The target is a putative Se/S carrier protein-like domain-containing protein from Bacillota, possibly a single domain of it, and the binder is a nanobody.

Target sequence: MPPQSGRLDRCSINERENMRKKEPTLIITFHTTADAIALEKACKEAGRPGRMIPVPRELSAGCGLAWCTSPEHAEVFKDFLRKKGLEWEDFAEILY

Starting nanobody: QGQLVESGGGLVQPGGSLRLSCADAGSTVIIYAMAWYRQAPGKERELVARIIFSVSTNYADFVKGRFTISRDNAKSTLYLQMNSLKPEDTAMYYCARERESSRGEVDYWGQGTRVTVSA

The two are predicted to dock like this:
Amino acid sequence: MPPQSGRLDRCSINERENMRKKEPTLIITFHTTADAIALEKACKEAGRPGRMIPVPRELSAGCGLAWCTSPEHAEVFKDFLRKKGLEWEDFAEILY
Amino acid sequence: QGQLVESGGGLVQPGGSLRLSCADAGSTVIIYAMAWYRQAPGKERELVARIIFSVSTNYADFVKGRFTISRDNAKSTLYLQMNSLKPEDTAMYYCARERESSRGEVDYWGQGTRVTVSA
């Protein structure tokens, strides 16, 4: 398993272990768990920033998993995911 | 779920200014994009301006620096400041929520607010 690339500062799993400031965060939601797993696999293989998290309570989604990354990556992620033919439900920005 | 409610339209003389507002009631979640479109009588609806999250803005060429799109995330409100208005700007102006979904972008429209620029 590759290390957390670039210390995905907004979405690092290590930040769960400390009190942390919420910041603007891009959340990608999914209709199904299969879609989430496929996106996670593609992103890890391509070294795309972010990680899977439980869907935040601010959002309503088809499955309980969501991809967490930076809003600055939104257009790059849109292009990447479409080129890969992946399925997702929505892009949302929340304080996370 | 929520509705987009536009306001601020009206009758104005050439060279005048208007500020359009669009309230996105019932949600504190910031979606991928919000935009202003317009439709003049007998013409197709066209993009005026778009704002993507808090990252970027895009304007149609005909704006030529006269209009400014902005959003107040705390109030869930989108704005369009329109300056130096011309008769050609006469149209219904629509607010849109532009979701980013793999199954297709889902446009959600407001009811529109009328802008008339006339001597």

The site covers a target strand running from E89 to I94, the preceding loop with E87 and W88, and a helical surface from P71 to R82, with L26, H31, E58 and L59 nearby. Numbering is sequential along each chain and follows no antibody scheme. Every structure and every effect on binding here comes from computation, not experiment.

At the start, the nanobody's CDR1 lies along the strand, F53 of CDR2 sits between strand and helix, and CDR3 reaches the region around target R82, E87 and W88.

## Trial 1: Y32L

The Y32L variant shows reduced predicted binding. In CDR1, Y32 hydrogen-bonds to target K78 and rests against F91. Leucine has neither the hydroxyl nor the ring, and either loss could matter, but the variant cannot be placed reliably enough to tell.

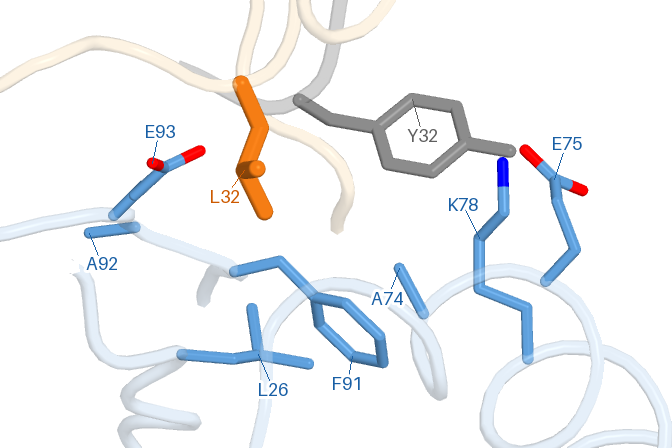
Y32L near target K78, F91 and A92, with the old side chain gray, the new one orange and target residues blue. The close-ups each come from a single predicted structure, whose polar contacts are dashed; the text counts only contacts that most of the models share.

## Trial 2: Y32F and E100M

With Y32F and E100M, modelled binding is essentially unaffected, and the starting design stays. F32 touches target A92 instead of K78 and F91. In CDR3, M100 loses the salt bridge to target R82 but still lies against K78 and F91. Binder I30 takes over target L59 and I94 from V29 and loses its backbone bond to E93. Nonpolar contact may be offsetting the lost polar bonds.

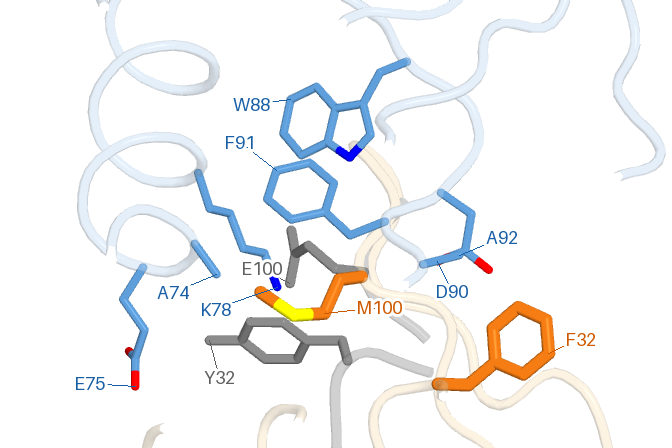
Y32F and E100M with target K78, W88, D90, F91 and A92.

## Trial 3: S102R

The binder bearing S102R is predicted to underperform the best design so far. S102 in CDR3 fits closely against target E87 and W88, hydrogen-bonding to E87 and the W88 backbone. Arginine might seem a good partner for E87, but it is probably too bulky to replace that hydroxyl. The variant's own contacts are uncertain.

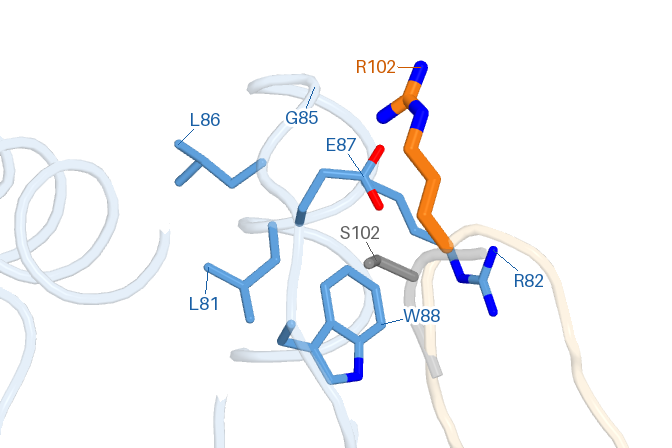
S102R beside target R82, E87 and W88.

## Trial 4: R99N, S101W and R103N

For R99N, S101W and R103N, the model gives severely impaired binding. These CDR3 substitutions remove the arginines that pair with target D90 and E87, and put a large ring where S101 bonds to the target's E89 backbone. No dependable pose emerges, and the effects of lost charge and added bulk cannot be separated.

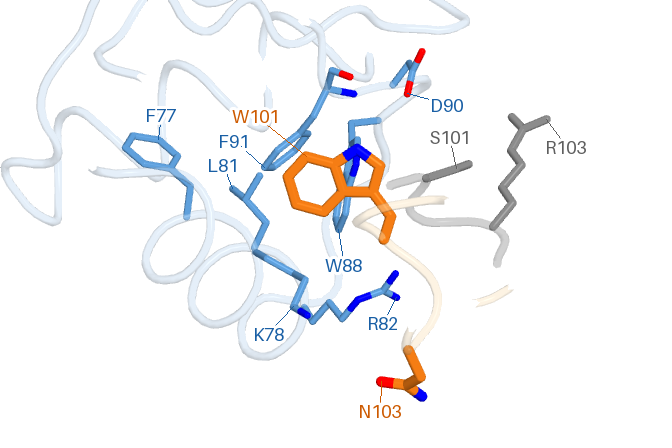
S101W and R103N, laid onto the earlier design's pose, with target K78, R82, W88 and D90.

## Trial 5: V29G, A33T and R99N

On this prediction, V29G, A33T and R99N would make binding much stronger, and all are carried forward. V29 lay against target L59 and I94, whereas G29 only grazes E93 and I94. Binder I30 takes up L59 and I94, the backbone hydrogen bond to target E93 passes from I30 to I31, and Y32 leaves target F91.

T33 makes no lasting contact, and N99 gives up the salt bridge to target D90. A better seating of CDR1 along the strand is a plausible cause of the gain, although no single substitution can be credited.

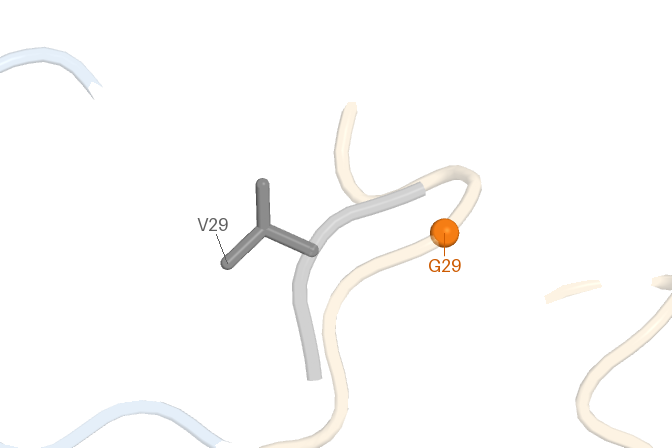
V29G, with the old binder laid onto the new pose and no target residue close enough to draw.

## Trial 6: E105R

The E105R variant shows improved predicted binding and becomes the best design so far. Neither side chain at this CDR3 position steadily touches the target, and the only gain is that binder N99 settles against target D90. The contacts explain little, though replacing a negative charge with a positive one may suit so acidic a site.

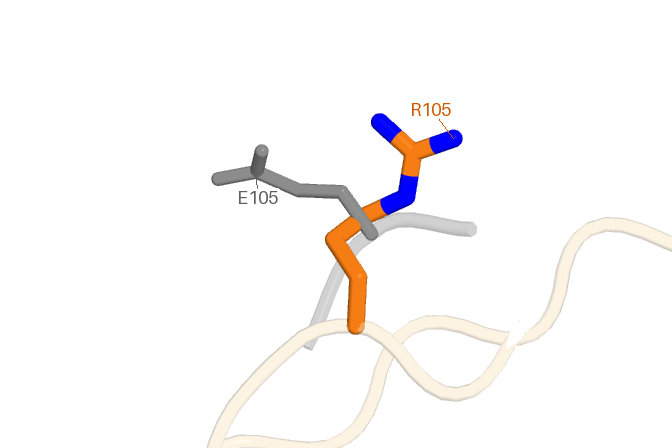
E105R, with no target residue close enough to draw.

## Trial 7: I30V and N99R

With I30V and N99R, computed binding improves, and both are kept. The smaller V30 touches the same target residues as isoleucine did: E58, L59 and I94. Arginine's return at position 99 restores the salt bridge to target D90. That is the likelier source of the gain, but the trial does not isolate it.

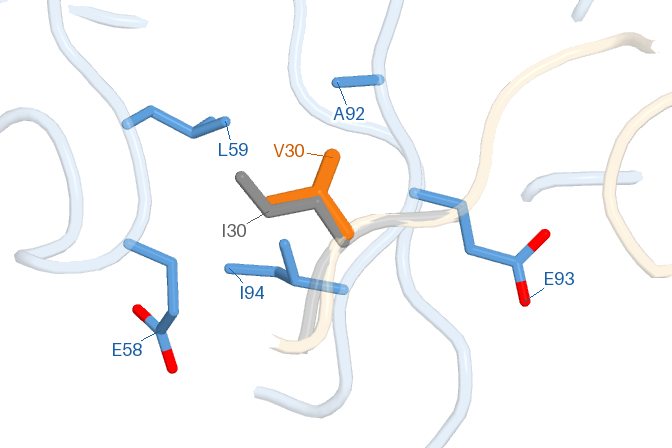
I30V with target E58, L59 and I94.

## Trial 8: R99G and E100R

The binder bearing R99G and E100R is predicted to fall far short of the best design so far. G99 loses the salt bridge to target D90. R100 pairs with D90 instead, at the cost of glutamate's bridge to target R82, while binder S101 and S102 lose contacts along target E87 to E89. Where the charges sit in CDR3 appears to matter, and glycine may also loosen the loop.

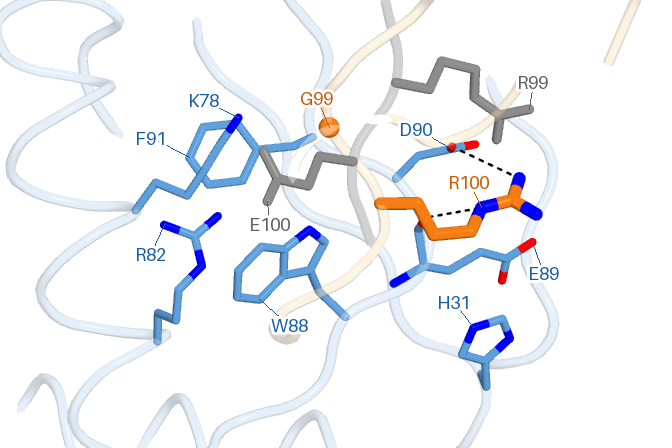
R99G and E100R with target R82, W88, E89 and D90.

## Trial 9: R99L and S102F

The model returns greatly impaired binding for R99L and S102F. Uncharged L99 merely brushes target D90. F102 leans on target R82 and W88 but lacks serine's hydrogen bonds to E87 and W88, and binder E100 loses its bridge to R82. A new bridge from binder R97 to target D90 apparently cannot compensate for the disrupted polar network.

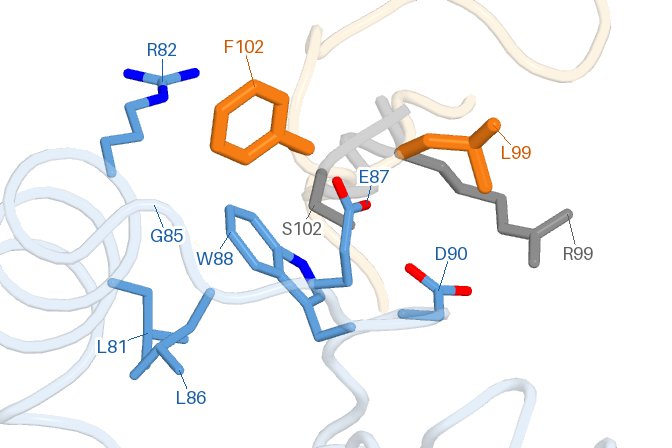
R99L and S102F with target R82, E87, W88 and D90.

## Trial 10: Y32G, F53Y and S54G

Y32G, F53Y and S54G are expected to make binding much weaker. Before the change, Y32 touches target A92, S54 hydrogen-bonds to E93, and F53 occupies a largely nonpolar patch formed by L26, A74, F91, A92 and E93. The glycines strip away contacting side chains, and tyrosine's hydroxyl may fit that patch poorly. Without a trustworthy pose, these explanations remain tentative.

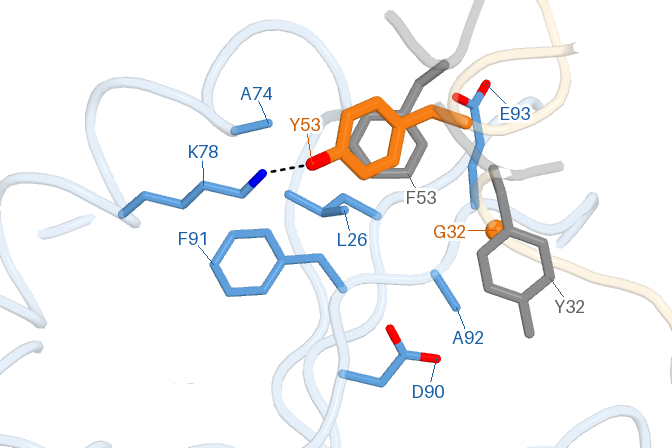
Y32G and F53Y with target L26, A74, F91, A92 and E93.

## Trial 11: Y32S and R99T

The variant with Y32S and R99T shows reduced binding in the model. S32 loses the ring's contact with target A92, and T99 still touches target D90 but cannot form a salt bridge. Binder V30 also slips off target I94. Small hydroxyl side chains seem to lack the reach and charge of the residues they replace.

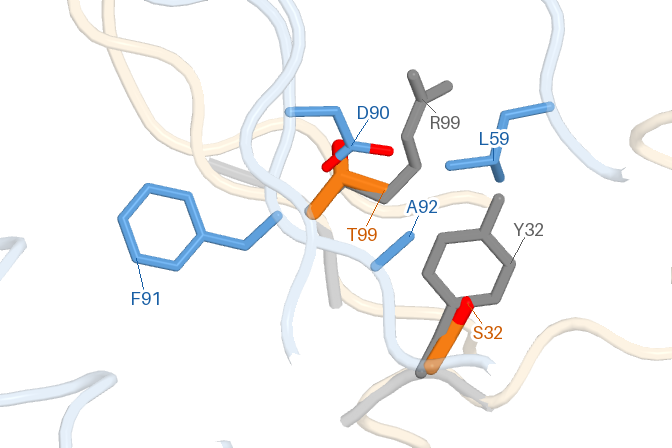
Y32S and R99T with target L59, D90, F91 and A92.

## Trial 12: S54G, E100A and R103Y

With S54G, E100A and R103Y, predicted binding suffers badly. G54 releases target E93, A100 touches F91 but cannot pair with R82, and Y103 loses arginine's hold on H31 and E87. The whole nanobody shifts, separating binder V55 from target P71 and breaking the bridge from R99 to target D90. Together, the replaced polar side chains probably help fix its orientation.

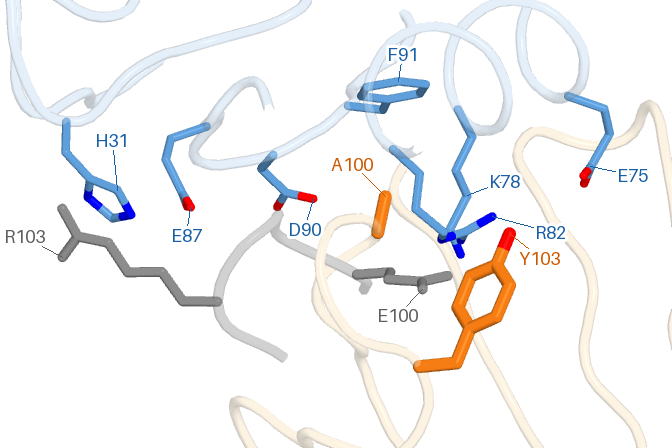
E100A and R103Y with target H31, R82, E87, D90 and F91.

## Trial 13: G29Y

The binder bearing G29Y is predicted to perform like the best design so far, so glycine stays. G29 skims target E93 and I94, and tyrosine adds only a faint touch of E58. The position now seems peripheral, which suggests that the gain in trial 5 does not depend on glycine specifically.

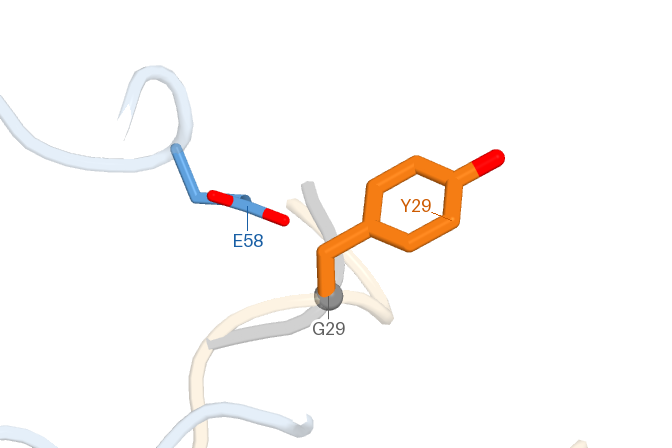
G29Y near target E58.

## Trial 14: S56K and V106T

For S56K and V106T, the model gives improved binding, and both are carried forward. In CDR2, S56 had no stable contact, whereas the longer, positive lysine forms a salt bridge with E75 on the target helix. Binder Y32 also gains a hydrogen bond to target D90. Position 106 in CDR3 has no steady contact before or after, so K56 is the more likely contributor.

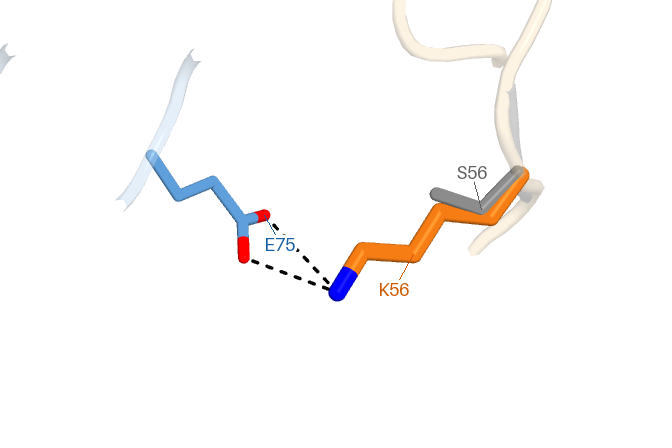
S56K with target E75.

## Trial 15: I31R and Y32Q

On this prediction, I31R and Y32Q would weaken binding. R31 keeps the backbone bond to target E93 and adds a salt bridge to it. Q32 preserves the hydrogen bond to target D90 but loses the ring's close fit against D90 and A92. That fit may be worth more than the new charge pair, although arginine could carry a cost of its own.

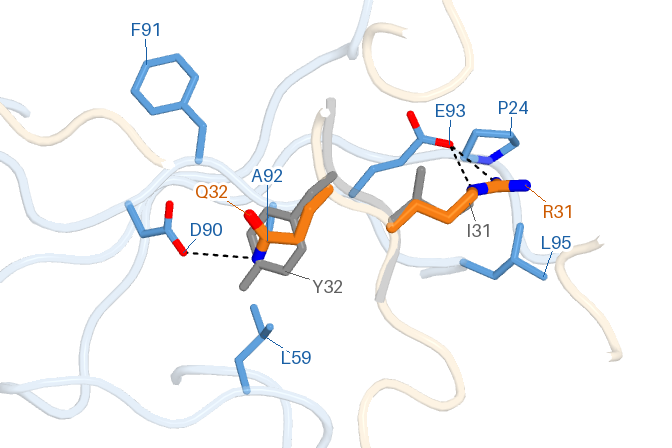
I31R and Y32Q with target D90, A92 and E93.

## Trial 16: T28Y, Y32L and S101T

The variant with T28Y, Y32L and S101T shows reduced computed binding. In CDR1, Y28 loses threonine's faint contact with target E58, L32 keeps target A92 but loses D90, and V30 leaves target I94. T101 sits more loosely against target E89 than serine did. The result agrees with trial 1, but leucine may be only part of the cause here.

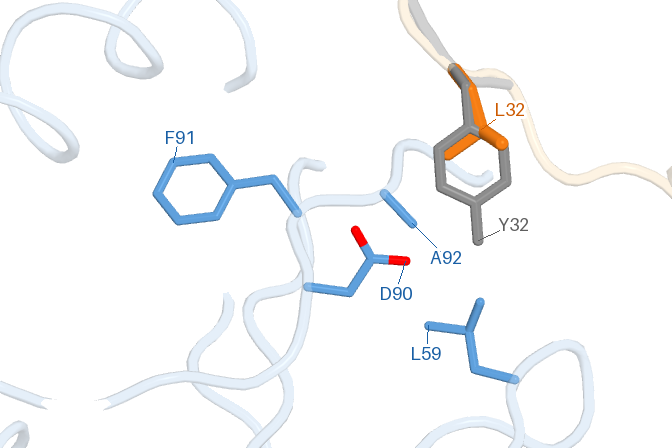
Y32L with target L59, D90, F91 and A92.

## Trial 17: Y32T and S54D

With Y32T and S54D, modelled binding suffers heavily. T32 no longer holds target D90 or A92. D54 keeps a backbone bond to target E93 but replaces serine's hydrogen-bonding hydroxyl with a negative charge beside that glutamate. Lost packing and charge repulsion probably both contribute.

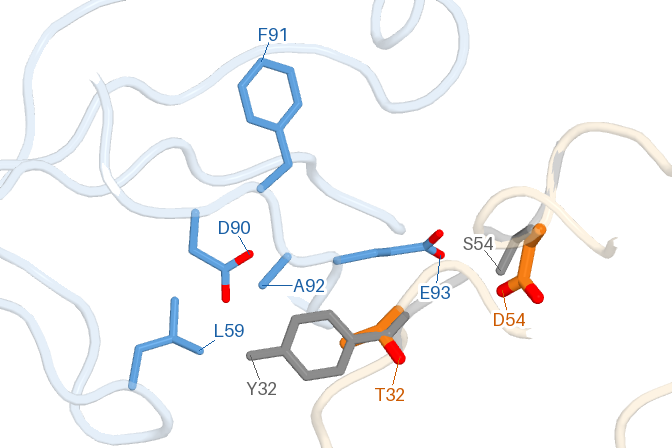
Y32T and S54D with target D90, A92 and E93.

## The final design and what the target favors

The best design overall comes from trial 14 and is predicted to bind far better than the start, with a confidently modelled interface. It carries V29G, I30V, A33T, S56K, E105R and V106T, with the original arginine restored at position 99.

Final nanobody: QGQLVESGGGLVQPGGSLRLSCADAGSTGVIYTMAWYRQAPGKERELVARIIFSVKTNYADFVKGRFTISRDNAKSTLYLQMNSLKPEDTAMYYCARERESSRGRTDYWGQGTRVTVSA

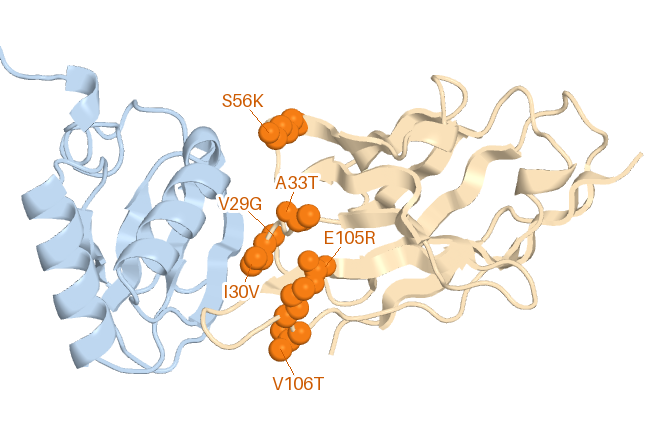
The whole final complex, with the target pale blue, the binder pale orange and side chains that differ from the start as orange spheres.

In CDR1, the predictions favor a branched nonpolar residue at 30 against target L59 and I94, a backbone bond from 31 to target E93, and an aromatic ring at 32. Tyrosine there both covers target A92 and bonds to D90. Every variant without that ring fares worse, though most carry other substitutions too. Position 29 accepts glycine or tyrosine.

In CDR2, they favor phenylalanine at 53 on the patch around target L26, A74 and F91, serine at 54 for target E93, and lysine at 56 for target E75. In CDR3, they favor matched charges: binder R99 with target D90, E100 with R82, and R103 with E87. Small, polar S102 fits against target E87 and W88, and arginine is preferred to glutamate at 105 even without direct contact.

The predictions argue against bulk at 102, an acid at 54, nonaromatic residues at 32, and replacing several polar contact residues at once. An individual salt bridge can be given up when other changes compensate, and adding one does not guarantee better predicted binding.